The target is the bacterial protein entericidin EcnAB.

Target sequence: MKNIILFSLVLTFIFSGCATWKGVKKDSSEAWETTKDTSKKAWKATKDVTNDAYESTKEAIHEATE

Starting minibinder sequence: SHHKRLKLEIILILLNIELNTVKKQMKIVLKTIKKNIKLIKKEGGKGAKEKAASLKLLAKVDRKEYKISIKAIKIQIKLVEEHL

Predicted starting complex, target first:
Amino acid sequence: MKNIILFSLVLTFIFSGCATWKGVKKDSSEAWETTKDTSKKAWKATKDVTNDAYESTKEAIHEATE
Amino acid sequence: SHHKRLKLEIILILLNIELNTVKKQMKIVLKTIKKNIKLIKKEGGKGAKEKAASLKLLAKVDRKEYKISIKAIKIQIKLVEEHL
């Protein structure tokens, strides 16, 4: 079912996002590169999960109202 | 039907978890960017001011984007609540 897969992805996103962002980098060159890359990936994952949640919500409301 | 209502109730719980998760991620992301800006300014070196300014802009963009996602999730929560 798409809803179960969606919420499995939400849990994966939680573990990936939190673990990736917890450390402060020691080297400013590393901090610069890692911050740019990680910020882009974190936002993409957030946007994808939010869009999937929107579709699942719309589907469930349609089922409940038919 | 009880099955359709239960599905909505489950989705509502998961939407609230997602909302809290996105709020926490925004806080962690912005805090980490802020710490990395300080590190870059402290160490200095080639292009340090430009790199710090770039990360400041990134943080500003990220804050706006996360706030949009948070608003979208809140709207979804309201819609589900209206159909329970």
């Amino acid at each position: 079912m798409k809803n179960i897969i969606l919420f499995s992805l939400v849990l994966t996103f939680i573990f990936s996002g939190c673990a990736t962002w917890k450390g402060v980098k020691k080297d400013s060159s590393e901090a610069w590169e890692t911050t740019k890359d990680t910020s882009k990936k974190a936002w993409k994952a957030t946007k994808d999960v939010t869009n999937d949640a929107y579709e699942s919500t719309k589907e469930a409301i349609h089922e409940a109202t038919e | 039907s009880h099955h359709k209502r239960l599905k909505l109730e489950i989705i509502l719980i998961l939407l609230n978890i997602e909302l809290n998760t996105v709020k926490k991620q925004m806080k962690i992301v912005l805090k980490t960017i802020k710490k990395n800006i300080k590190l870059i300014k402290k160490e200095g070196g080639k292009g340090a001011k430009e790199k710090a300014a770039s990360l400041k802009l990134l943080a500003k963009v990220d804050r706006k984007e996360y706030k949009i996602s948070i608003k979208a999730i809140k709207i979804q929560i309201k819609l589900v609540e209206e159909h329970l």

All structures and binding effects described here are computed predictions, and none has been measured experimentally.

Is the binder mutation L8D something I'd regret ordering? Probably; predicted binding gets worse. In the binder's first helix, L8 rests against target A60, I61 and A64, whereas the aspartate variant cannot be placed reliably on the target. A short, charged side chain is likely a poor match for this nonpolar patch. The starting design remains the incumbent, the best design so far and the basis for the next variant.

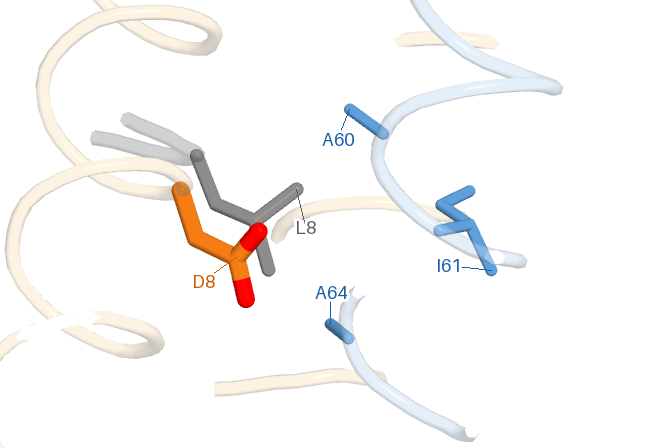
L8D beside target A60, I61 and A64, with the old side chain gray, the new one orange and target residues blue. Here and below, any dashes link polar atoms that lie close in one sampled model; only those that persist from model to model count as bonds in the text.

Tag the E43D/A72L variant: better, worse or tie? A predicted tie, so neither mutation is kept. In the first helix, the shorter D43 still touches target S28 and hydrogen-bonds to its backbone, but loses the bond to its side chain. In the second helix, A72 only grazes target T50, and leucine finds no consistent partner.

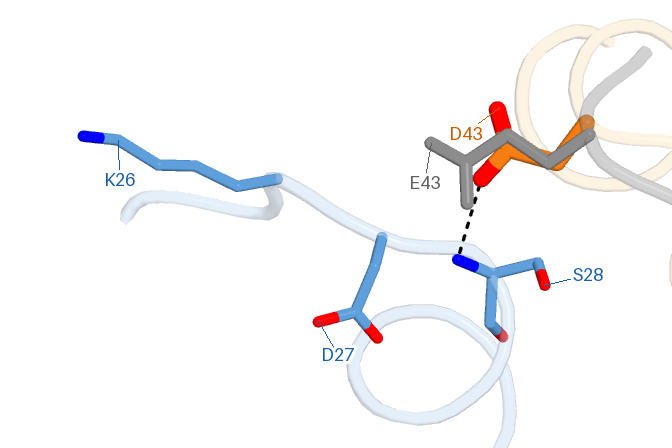
E43D with target K26, D27 and S28.

True or false: L39Y strengthens binding to the target? True, modeled binding improves. This first-helix position trades contacts with target D27 and S28 for K25 and A31, perhaps because the tyrosine ring reaches farther and offers a broader surface. Binder I40 and K51 pick up target A31 and S29, respectively, and the binder's G44 backbone hydrogen-bonds to target S28, although some contacts with target I14 and W21 disappear. The L39Y variant becomes the incumbent.

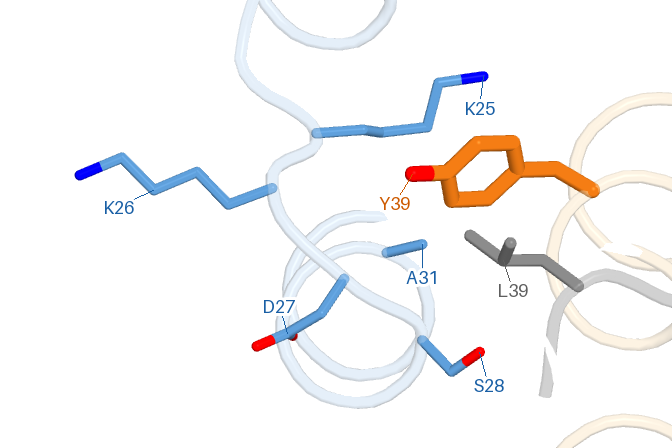
L39Y with target K25, K26, D27, S28 and A31.

Does L15M weaken or strengthen binding? It weakens it in the prediction and is dropped. L15, in the first helix, sits against target A53, while methionine only brushes T57, and binder L8 loses touch with target A64. Branched leucine may fit beside the small alanine better than a longer, more flexible chain does.

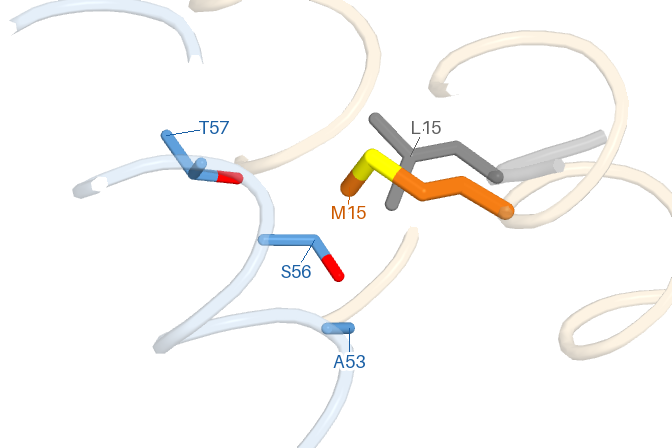
L15M with target A53, S56 and T57.

Would I regret ordering E65W? Very probably; computed binding is far worse, and the incumbent stands. E65, in the second helix, lies against target W43, but with tryptophan there the complex has no dependable arrangement. Glutamate's slender chain may fit alongside the target's ring where a second bulky ring cannot.

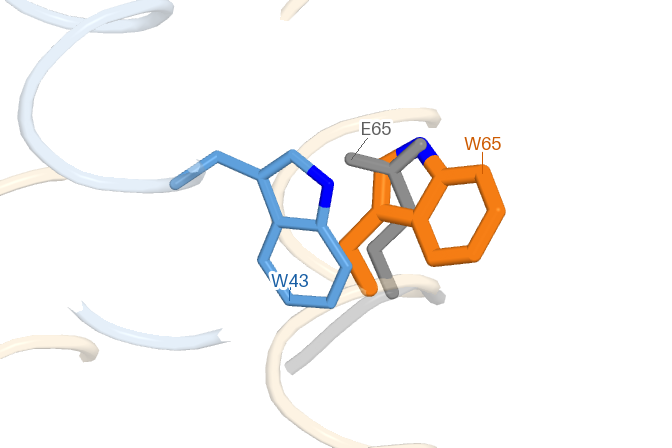
E65W laid onto the incumbent's pose, beside target W43.

Is I73V better, worse or a tie? A tie in the model, so I73 stays. This second-helix isoleucine lightly touches target T50 and A53. Valine, one carbon smaller, keeps only the faint T50 contact, and binder S69 loses its hydrogen bond to that threonine. Neither loss appears to matter much.

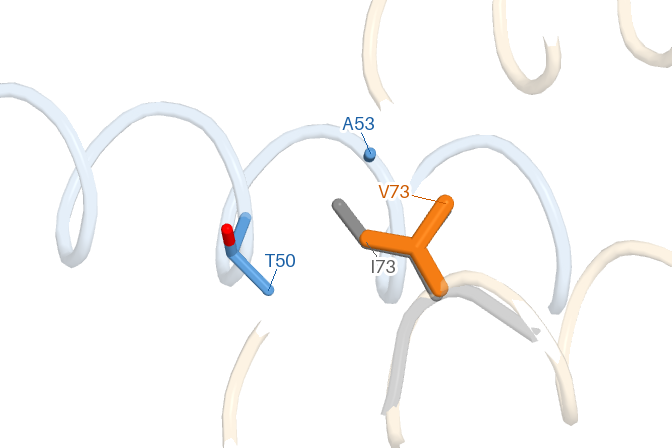
I73V with target T50 and A53.

True or false: Y39N strengthens binding? False; predicted binding is much weaker, and Y39 is retained. The tyrosine leans on target K25 and A31, while the asparagine variant yields no trustworthy bound structure. Since leucine is workable here and tyrosine does better, the position seems to need more size and nonpolar surface than asparagine supplies.

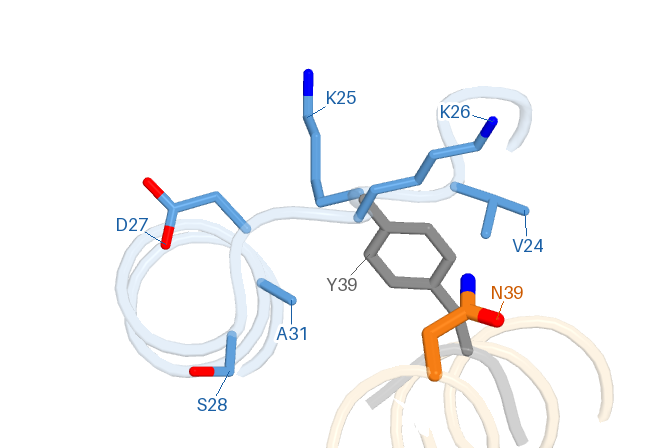
Y39N with target V24, K25, K26, D27, S28 and A31.

Does E18R weaken or strengthen binding? It is predicted to weaken it, so E18 stays. In the first helix, glutamate contacts target V49, whereas arginine shifts to A53. Binder Q76 also gains contact with target A53 and a hydrogen bond to the backbone of target Y54. These gains do not explain the decline, though the reversed charge or extra length could be responsible.

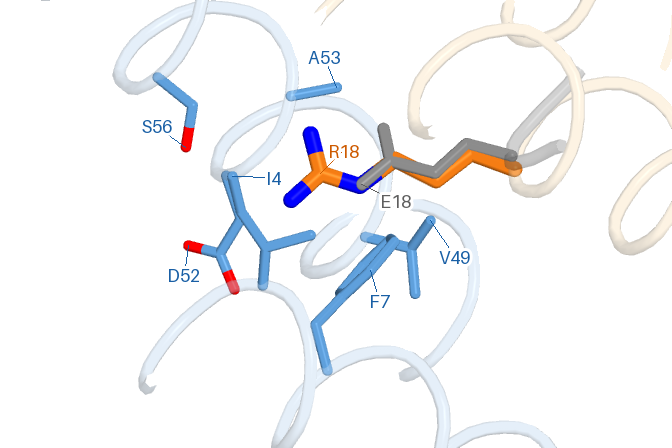
E18R with target I4, F7, V49, D52, A53 and S56.

Is K51E an order I'd regret? Probably; modeled binding gets worse, and the mutation is set aside. K51, in the second helix, touches target S29 and W32. Glutamate keeps W32 and hydrogen-bonds to target S28, but gives up S29, and the bond from the binder's G44 backbone to S28 disappears. The new hydrogen bond may come at the expense of a better arrangement.

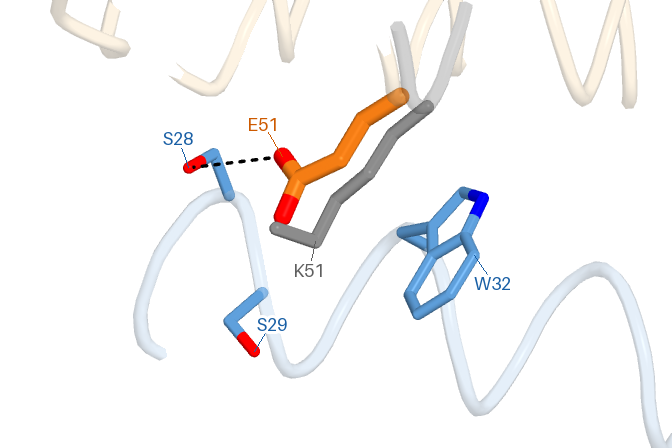
K51E with target S28, S29 and W32.

Which tag fits E65S: better, worse or tie? Worse, by a large predicted margin, so the incumbent holds. Glutamate lies along target W43, but the serine variant settles into no convincing position on the target. With both serine and tryptophan faring badly, this site probably needs length without great bulk.

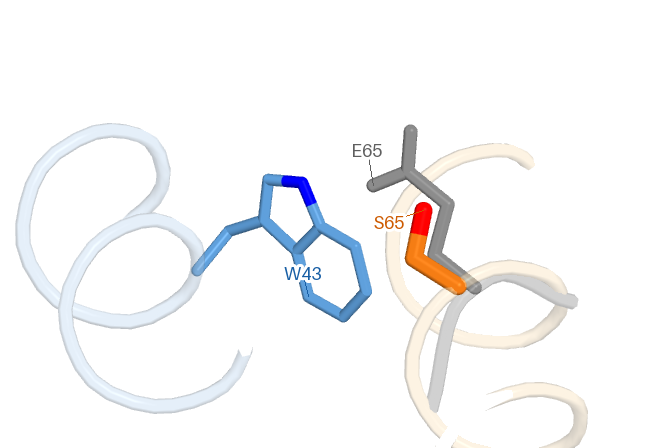
E65S laid onto the incumbent's pose, beside target W43.

True or false: L15F strengthens binding? False; computed binding is far weaker, and leucine stays. L15 meets target A53, while the phenylalanine complex is too uncertain for its contacts to be read. A rigid ring may be hard to accommodate here, and the methionine result also suggests that being hydrophobic is not enough.

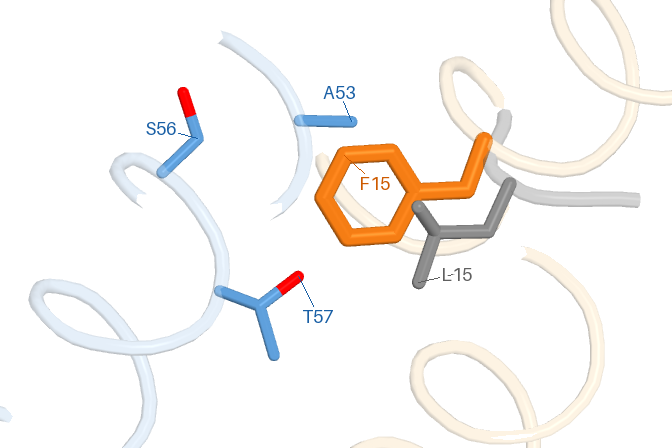
L15F with target A53, S56 and T57.

Does L14A weaken or strengthen binding? Neither; the prediction is steady, and the mutation is not adopted. In the first helix, L14 touches target I4, and alanine touches neighboring I5 instead. Trimming most of the side chain costs little, which suggests that this contact near the target's N-terminus contributes little.

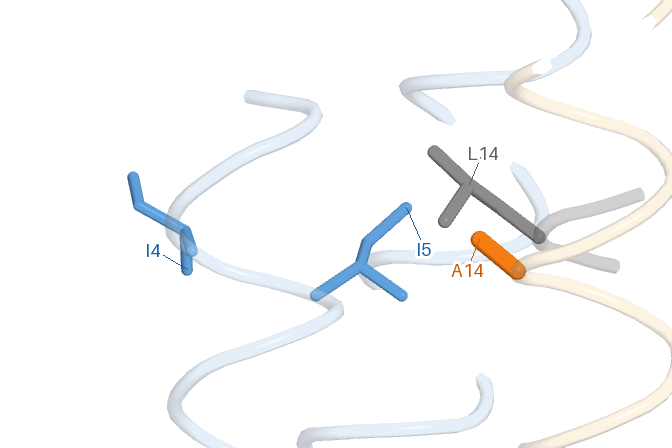
L14A with target I4 and I5.

Would I regret ordering S69L? Not really; expected binding is about the same, and the incumbent stays. S69, in the second helix, touches target W43 and T50 and hydrogen-bonds to T50. Leucine cannot make that bond but adds contacts with target T46 and K47. Binder I73 also settles against target T50, while binder E18 loses target V49. The added packing may simply offset the losses.

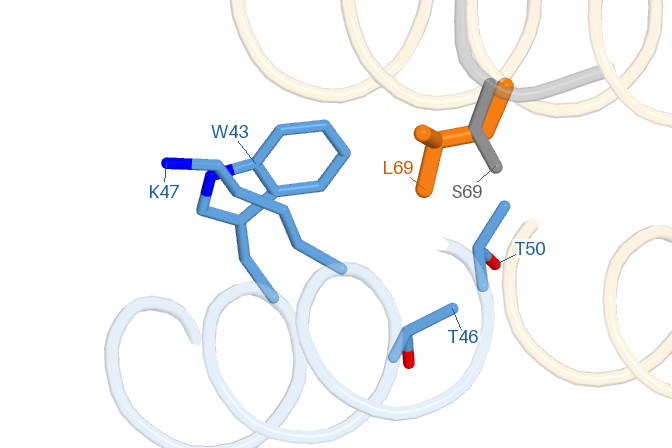
S69L with target W43, T46, K47 and T50.

Tag the K7H variant: better, worse or tie? A computed tie, so K7 remains. This first-helix lysine touches target M1 and forms a salt bridge with target E63. Histidine instead touches A60 and hydrogen-bonds to E63, while binder T21 gains contact with target F13. A hydrogen bond appears able to stand in for the charge pair.

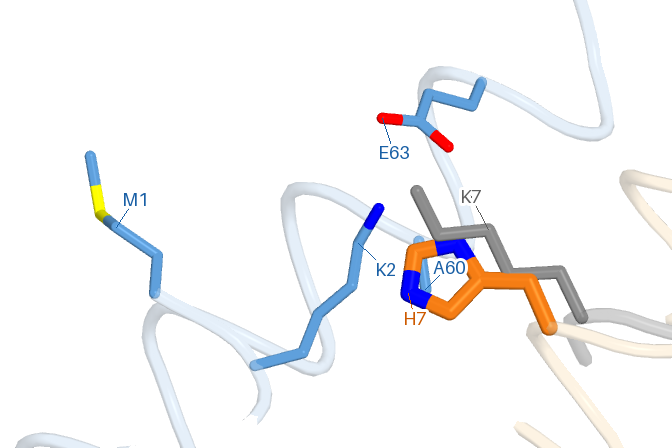
K7H with target M1, K2, A60 and E63.

True or false: L15Y strengthens binding? False; predicted binding gets weaker, and the incumbent is unchanged. Tyrosine keeps leucine's contact with target A53, adds T57, and hydrogen-bonds to both T57 and the A53 backbone. Elsewhere the binder gains contacts with target I14, W21 and D27. The contacts alone do not account for the result, but the methionine, phenylalanine and tyrosine variants together suggest a preference for leucine's size and shape.

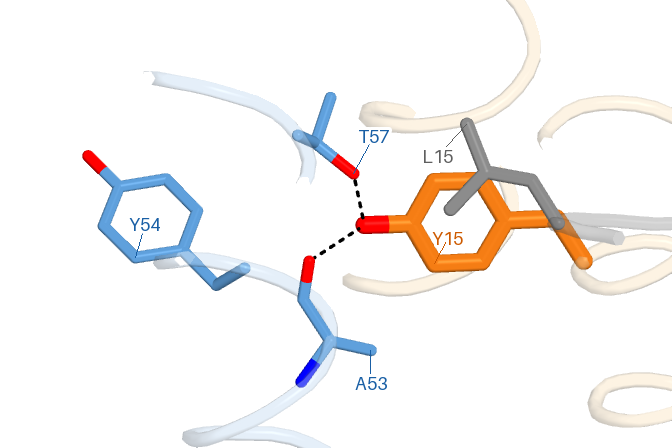
L15Y with target A53, Y54 and T57.

Does E65K/Q76F weaken or strengthen binding? It strengthens it in the model, and both mutations enter the incumbent. K65 lies against target W43 as glutamate did, consistent with a long, flexible chain mattering more than the sign of its charge. Farther along the second helix, F76 keeps glutamine's contacts with target Y54 and T57 and adds A53, a largely nonpolar surface that plausibly suits an aromatic ring. Because the mutations arrive together, neither can be given the credit alone.

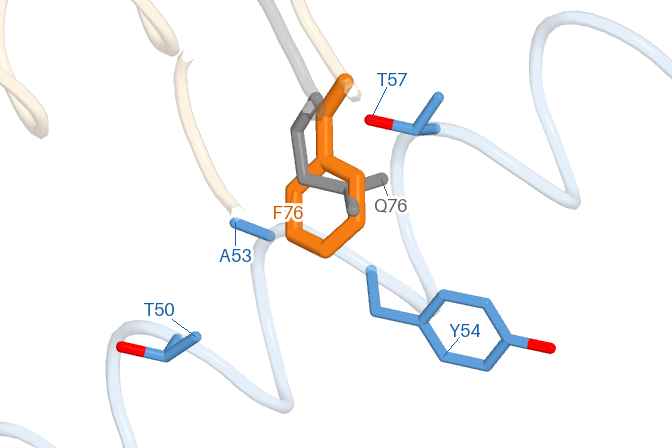
Q76F with target T50, A53, Y54 and T57.

Is I73L something I'd regret ordering? Not really; predicted binding hardly moves, and isoleucine is kept. A glancing contact with target T50 gives way to an equally faint one with A53, and binder L14 picks up target F7. As with valine, the result suggests that position 73 is peripheral to the interface.

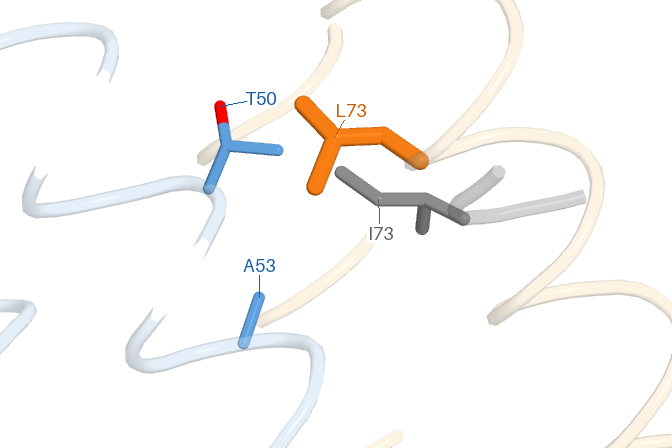
I73L with target T50 and A53.

Is V29L better, worse or a tie? A modeled tie, so it is not carried forward. V29, in the first helix, skims target A42, while the longer leucine rests on target S39. Binder Q25 and Y66 gain hydrogen bonds to the target's A42 backbone, and Q25 also bonds to target T46. However, binder T32 and S69 lose target W21 and W43, respectively, so the changes may cancel.

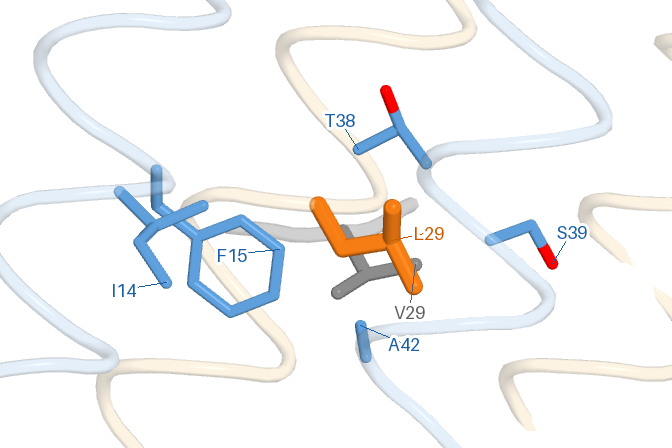
V29L with target I14, F15, T38, S39 and A42.

True or false: Q25I strengthens binding? True, predicted binding improves, and this variant becomes the incumbent. Q25, in the first helix, only just reaches target A42 and T46, whereas isoleucine nestles against target V10. Binder I11 gains target S56, and binder E18 gains target A53 but comes close to the similarly charged D52. Binder K4 loses its hydrogen bond to the target's E63 backbone, and binder L8 loses target I61. Replacing a loosely engaged polar group with a hydrophobic contact plausibly outweighs these costs.

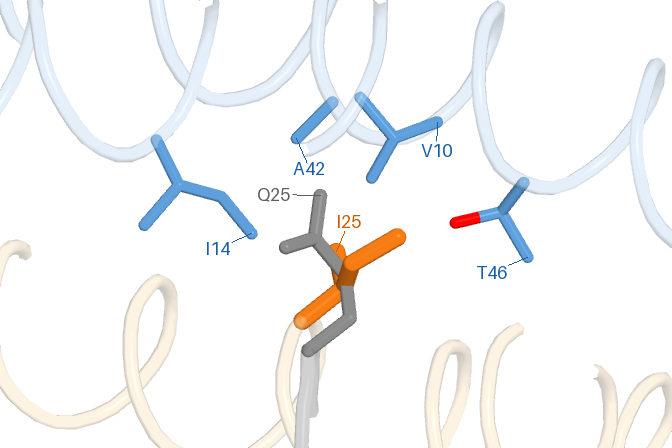
Q25I with target V10, I14, A42 and T46.

The best design overall carries Q25I/L39Y/E65K/Q76F. It is predicted to bind far better than the starting design, and its interface is modeled with confidence.

Final sequence: SHHKRLKLEIILILLNIELNTVKKIMKIVLKTIKKNIKYIKKEGGKGAKEKAASLKLLAKVDRKKYKISIKAIKIFIKLVEEHL

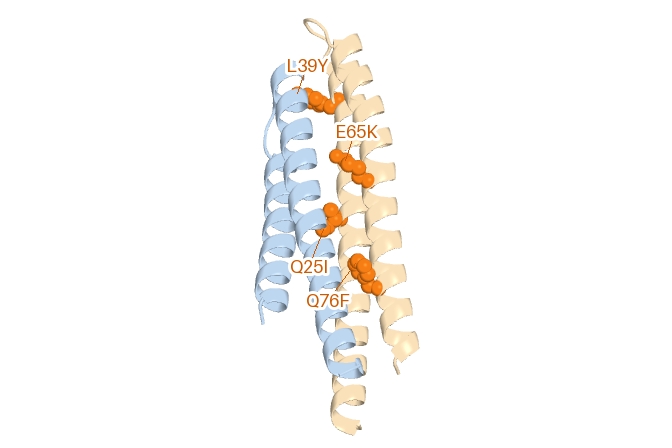
The whole final complex, with the target pale blue, the binder pale orange and the side chains that differ from the start as orange spheres.

For this target, the predictions favor a binder whose two helices lay well-fitted nonpolar surfaces along an extended, mostly helical partner. On the first helix, that means a hydrophobic residue at position 8 against target A60 and A64, leucine at 15 against target A53, isoleucine at 25 against target V10, and tyrosine at 39 against target A31. On the second, it means lysine at 51 beside target S29 and W32, and a long, flexible side chain at 65 along target W43. Phenylalanine at 76, against target A53, Y54 and T57, is favored in combination with K65. Hydrogen bonds from binder N36 to target T35 and from binder D62 to target S39 accompany this packing, though no variant tests their importance.

The substitutions tried at binder positions 7, 14, 29, 43, 69, 72 and 73 make little predicted difference. The models argue against aspartate at 8, methionine or aromatic rings at 15, arginine at 18, a small polar residue at 39, glutamate at 51, and very small or very bulky residues at 65. They appear to reward a side chain whose size and shape suit its site more than one that merely adds contacts.